# Designing a minibinder for a head-tail joining protein

Target, the head-tail joining protein of *Pseudemcibacter aquimaris*: MIPAFERAALKLFEKLAVDATYQPTVGDPIPCKAVLKIPDQIYDFRETQIHTGSQMAELLVSVVPNPKAGDGLTIGAVSYSIQGEPQKDQHGLIWKLDLVKA

Starting binder, 81 residues: SERMLRRFARAVSRELRRRLEEYGPDSMPSDALDLAEEAVEKTAREWGLRLSEKEFDRLMDEIADLIIEVAVQWEAELANN

Predicted structure:
Amino acid sequence: MIPAFERAALKLFEKLAVDATYQPTVGDPIPCKAVLKIPDQIYDFRETQIHTGSQMAELLVSVVPNPKAGDGLTIGAVSYSIQGEPQKDQHGLIWKLDLVKA
Amino acid sequence: SERMLRRFARAVSRELRRRLEEYGPDSMPSDALDLAEEAVEKTAREWGLRLSEKEFDRLMDEIADLIIEVAVQWEAELANN
Repeated sequence: MIPAFERAALKLFEKLAVDATYQPTVGDPIPCKAVLKIPDQIYDFRETQIHTGSQMAELLVSVVPNPKAGDGLTIGAVSYSIQGEPQKDQHGLIWKLDLVKA
Repeated sequence: SERMLRRFARAVSRELRRRLEEYGPDSMPSDALDLAEEAVEKTAREWGLRLSEKEFDRLMDEIADLIIEVAVQWEAELANN
């Protein structure tokens, strides 16, 4: 892992993320930062393709080291559940999550 | 040199902006970092240039600012539509 990528990821989260709370099925909630991705359905209506509409978000591995399917994530007033297996980016710095409203 | 680094950074920024526009808002933030790495590598090959660790660190800081700028612009565009 190159320190420059870690610093860049932190800088991106400092500017782009919103406050969130990760809730494991066992254990205390963890305050974190989450980047909400823009929903695909808005783009796909304009591009003639329709998705079922999923909420996606990204978290820092350094803050939430081991998220699992079924764990909770609250962003603002909205509670989500993590769907499927979380995936890391190629640098191991960022979790990519699929979310469904809880 | 500083002049060379600035010219290189501008070339990387053009390539990265092109890639970000092609990918779209779903790039943020993790895919945007991958695109940045690719833009740096492509441009370095084209120029026959190797960056020192310090030069790379500085470039990546500027790249992060560019990614943020693009993301903020996309957010503003969606809010107006």

The site combines a target helix running through F5, A8, L12 and L16, strands bearing V35, E58 and I94, and loops around K37 and Q90. The binder meets it with its second and third helices and the loop before helix 2. All structures and outcomes here are computed predictions, untested by experiment. Each round modifies the parent, meaning the best design so far.

## 1. E37Q

Carrying E37Q, the binder is predicted to interact far more weakly than the parent. In helix 2, E37 packs against target F5 and hydrogen-bonds to target Q90 and H91. Glutamine has a similar shape but no charge, and the variant cannot be placed reliably, suggesting that the carboxylate matters.

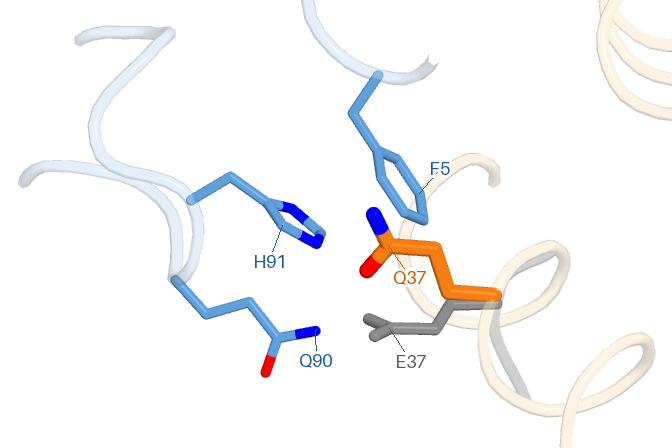
E37Q overlaid on the parent's pose near target F5, Q90 and H91, with the old side chain gray, the new one orange and target residues blue. Here and below, any dashes link polar atoms that lie close in one sampled model; the discussion ignores those that don't recur across predictions.

## 2. F56Y and D65V

Modeling suggests that with F56Y and D65V, both in helix 3, the binder loses affinity. Y56 keeps phenylalanine's contact with target F5 but not A4, and valine cannot form D65's salt bridge to target K11. Binder L78 also leaves target I38. Either replacement could be responsible.

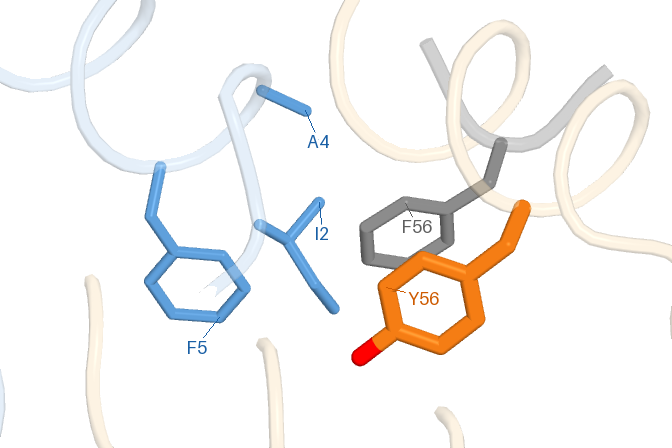
F56Y beside target I2, A4 and F5.

## 3. D34Q and E37I

The bottom line on D34Q and E37I is much poorer predicted binding. The pose shifts: Q34 loses aspartate's hydrogen bond and packing with target Q90, while I37 lies against target K15, away from F5, Q90 and H91. Binder L78 loses target I38 too. Removing both acids plausibly releases helix 2 from the Q90 loop.

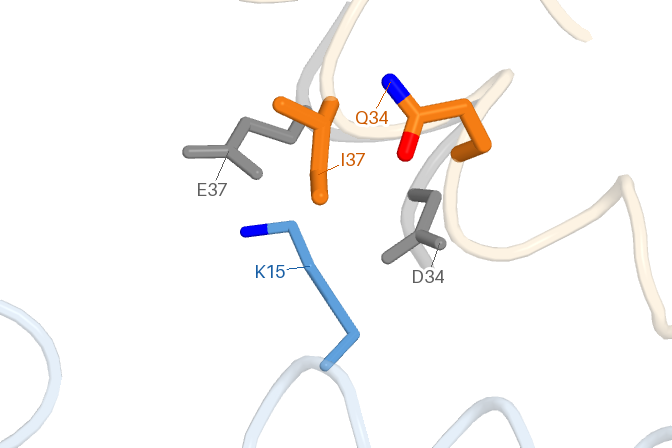
E37I and D34Q with target K15, the old binder overlaid on the new pose.

## 4. L33R and I67V

If L33R and I67V are applied, binding is expected to drop sharply. L33 in helix 2 rests against target A9 and L12, and I67 in helix 3 also touches L12. No dependable pose emerges. Arginine brings charge into this nonpolar patch and valine shortens a contact, but their effects cannot be separated.

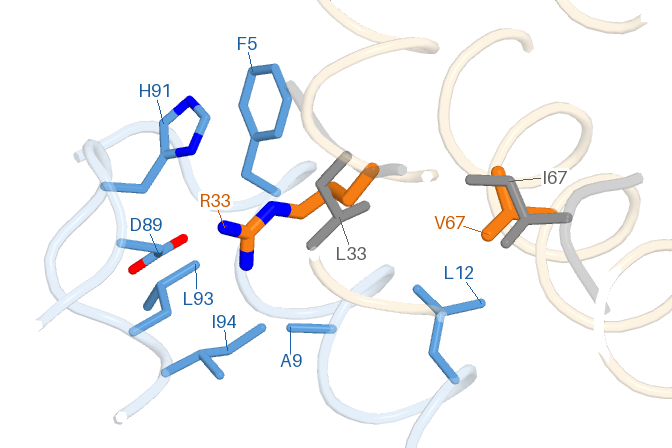
L33R and I67V overlaid on the parent's pose near target F5, A9 and L12.

## 5. P29Y

P29Y likely makes a looser binder than the parent. Proline, at the start of helix 2, nestles against target L12, F13, V35 and E58. Tyrosine keeps only V35 of these and reaches L16 and K37 instead, so the larger ring apparently does not fit the same recess.

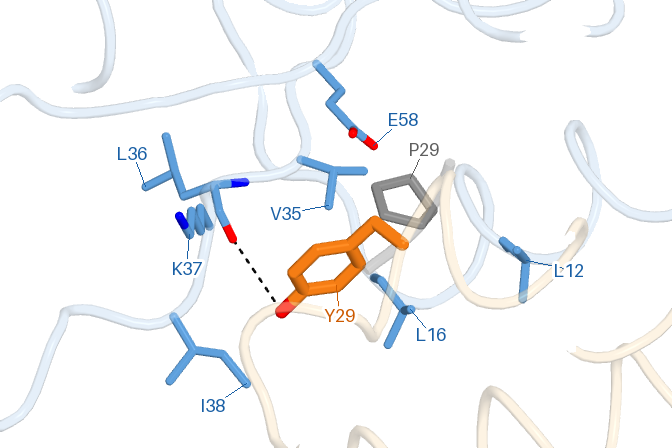
P29Y among target L12, L16, V35, K37 and E58.

## 6. D65K and I68F

For the variant with D65K and I68F, predicted binding strength shrinks greatly. The parent's D65 pairs with target K11, and I68 packs against target K11, L12 and K15. The variant has no trustworthy pose. Lysine may repel K11 and phenylalanine may crowd the helix, though neither is tested alone.

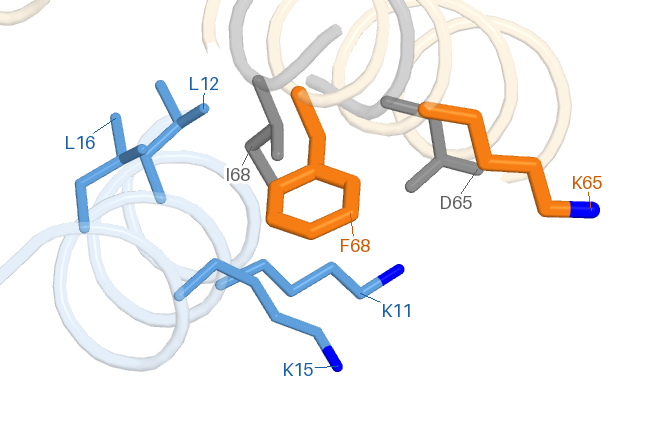
D65K and I68F facing target K11, L12, K15 and L16.

## 7. L33K

Carrying L33K, the binder forms a far weaker modeled interaction than the parent. Leucine's packing with target A9 and L12 gives way to an uncertain pose. This position alone can therefore upset the interface, probably because burying a charge in a nonpolar patch is costly.

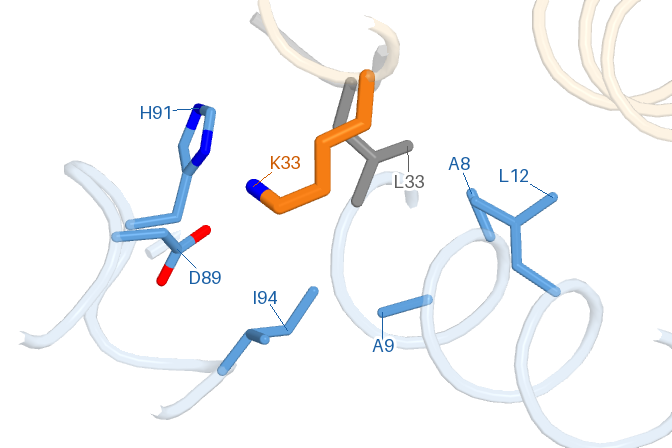
L33K overlaid on the parent's pose near target A8, A9, L12 and I94.

## 8. M28L and D34P

Modeling indicates that with M28L and D34P the binder loses much of its affinity. L28, in the loop, retains the backbone hydrogen bond to target K37. P34 touches target Q90 and H91 but lacks aspartate's hydrogen bond to Q90. Elsewhere, binder S30 gains contact with target K96, and binder D61 loses its salt bridge to target K11. Proline may distort helix 2, although M28L could also contribute.

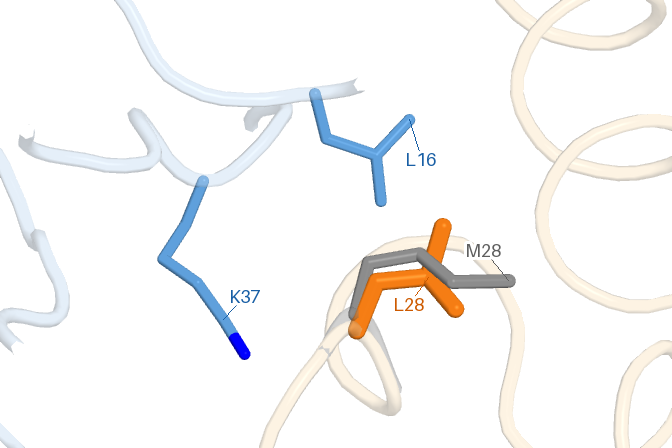
M28L near target L16 and K37.

## 9. L33A and D57I

The predicted result of L33A and D57I is much poorer binding. Alanine removes most of the side chain covering target A9 and L12, and isoleucine in helix 3 cannot keep D57's salt bridge to target R7. With no reliable pose, either loss is a plausible cause.

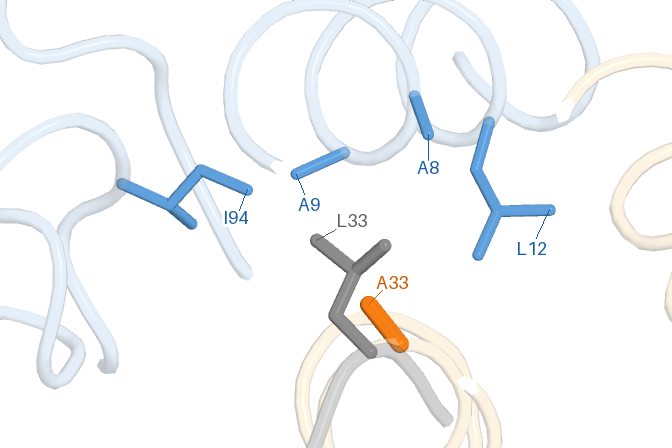
L33A beside target A8, A9, L12 and I94.

## 10. L33S and F56E

If L33S and F56E are introduced, predicted binding falls steeply. Polar groups replace the leucine against target A9 and L12 and the ring against target A4 and F5, and the pose is unresolved. Although F56E confounds this round, every replacement at 33 is consistent with a need for nonpolar bulk.

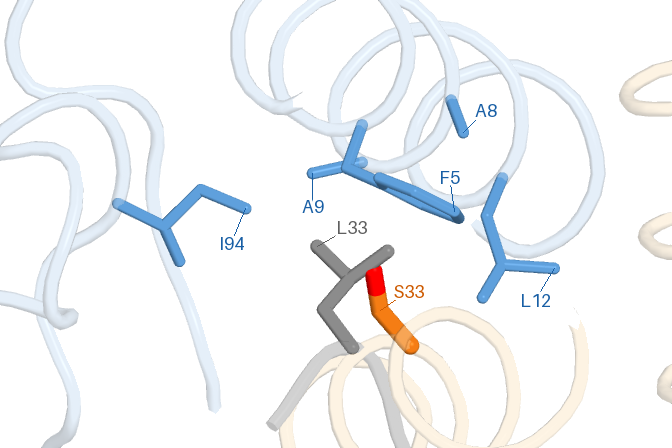
L33S near target F5, A8, A9 and L12.

## 11. I67L

I67L likely yields a far looser binder than the parent. Isoleucine contacts target L12, and its isomer leaves the binder without a convincing pose. That contact hardly explains so large an effect; side-chain branching may matter for the binder's own packing.

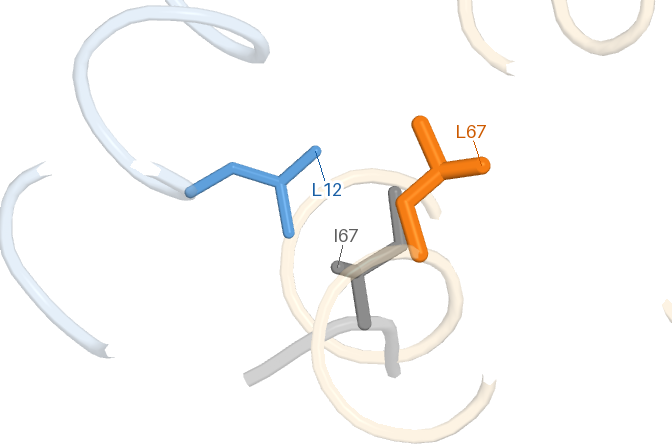
I67L next to target L12.

## 12. D26G

For the D26G variant, predicted binding strength grows. In the binder's loop, D26 makes a backbone hydrogen bond to target K37 but holds its negative charge near target D40. Glycine keeps the bond and removes the charge, presumably easing repulsion; its backbone freedom may also help. This variant becomes the parent.

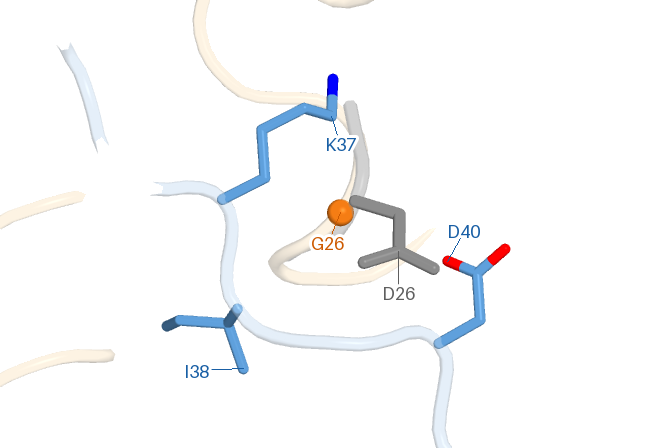
D26G beside target K37, I38 and D40.

## 13. L35Q and V72R

Carrying L35Q and V72R, the binder is predicted to interact more strongly than the parent. Position 35 in helix 2 has no lasting target contact before or after. In helix 3, V72 has none either, but the longer arginine donates a hydrogen bond to the backbone of target K15.

Binder M28 also trades its backbone bond to target K37 for packing against V35, L36 and K37, while binder P25 and P29 lose target I38 and E58, respectively. R72 offers the more direct explanation, but it is not tested alone. Both replacements are carried forward.

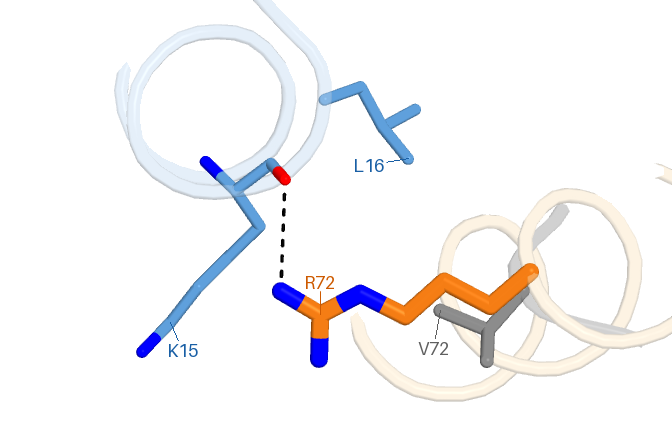
V72R near target K15 and L16.

## 14. A64V and L78A

Modeling suggests that with A64V and L78A, both in helix 3, the binder gives up affinity. V64 adds target L12 to alanine's contacts with A8 and K11. A78 only grazes target I38, whereas leucine covers I38, P39 and I42. Binder G26 loses its backbone bonds to target K37 and D40, and target R7 switches its salt bridge from binder D57 to D61. Lost packing at 78 or crowding at 64 could account for the decline.

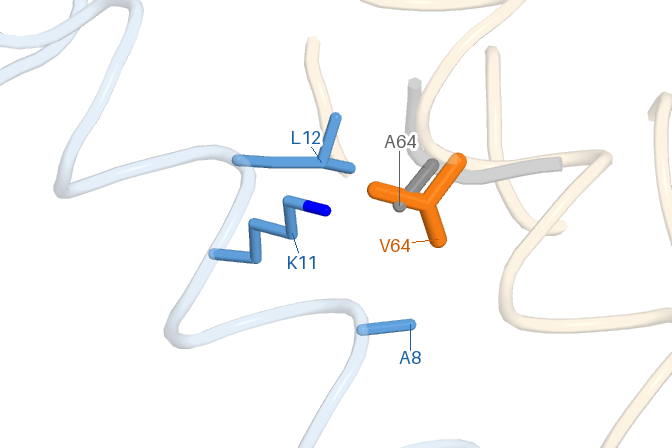
A64V against target A8, K11 and L12.

## 15. S27F and E55Q

The bottom line on S27F and E55Q is essentially unchanged predicted binding. In the loop, S27 only brushes target K37 and D40, and F27 finds no stable partner. Position 55 in helix 3 makes no steady contact in either form. Binder G26 loses its backbone bonds and binder W74 loses target I38, at no evident net cost. The parent stays.

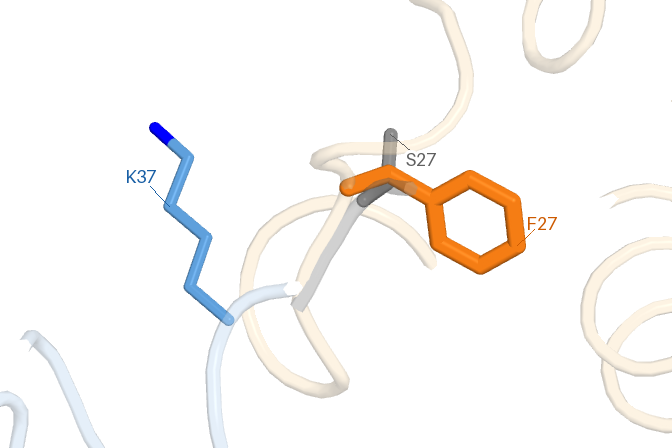
S27F near target K37.

## 16. E37N

If E37N is applied, binding is expected to go down sharply. Asparagine still touches target F5 but loses the hydrogen bonds to Q90 and H91. Binder D34 now sits near the like-charged target D89, and binder M28 loses target V35, L36 and K37, though binder P29 regains target E58. Together with E37Q, this suggests that a neutral amide cannot stand in for glutamate.

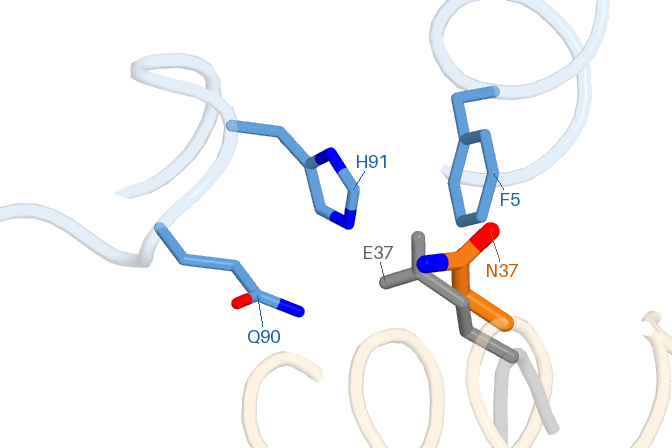
E37N with target F5, Q90 and H91.

## The final design and what the target favors

The best design comes from round 13. It carries D26G, L35Q and V72R, and is predicted to bind far better than the start, with a confidently modeled interface.

Final sequence: SERMLRRFARAVSRELRRRLEEYGPGSMPSDALDQAEEAVEKTAREWGLRLSEKEFDRLMDEIADLIIEVARQWEAELANN

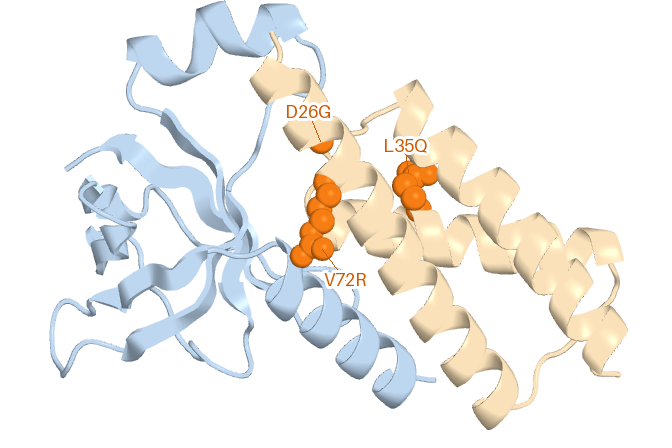
The final complex, with the target pale blue, the binder pale orange and side chains that differ from the start as orange spheres.

The predictions favor a closely fitted nonpolar center around target L12, with compact proline at binder position 29, leucine at 33 and isoleucine at 67. Even an isomer at 67 is poorly tolerated. Binder F56, M60, A64 and I68 extend this surface along the target helix, and W74 and L78 cover target I38 and I42, though none of these is tested individually.

Among polar contacts, the clearest preference is glutamate at binder 37, facing target Q90 and H91. The modeled interface also pairs binder S30 with target E58, D34 with Q90, and the acids at 57, 61 and 65 with target R7 and K11. At the edges, the predictions favor glycine at 26 and, together with Q35, an arginine at 72 that reaches the backbone of target K15. Binder positions 27 and 55 appear tolerant.

The predictions argue against charge or lost bulk at binder 33, a large ring at 29, a neutral side chain at 37, and an acid at 26 beside target D40.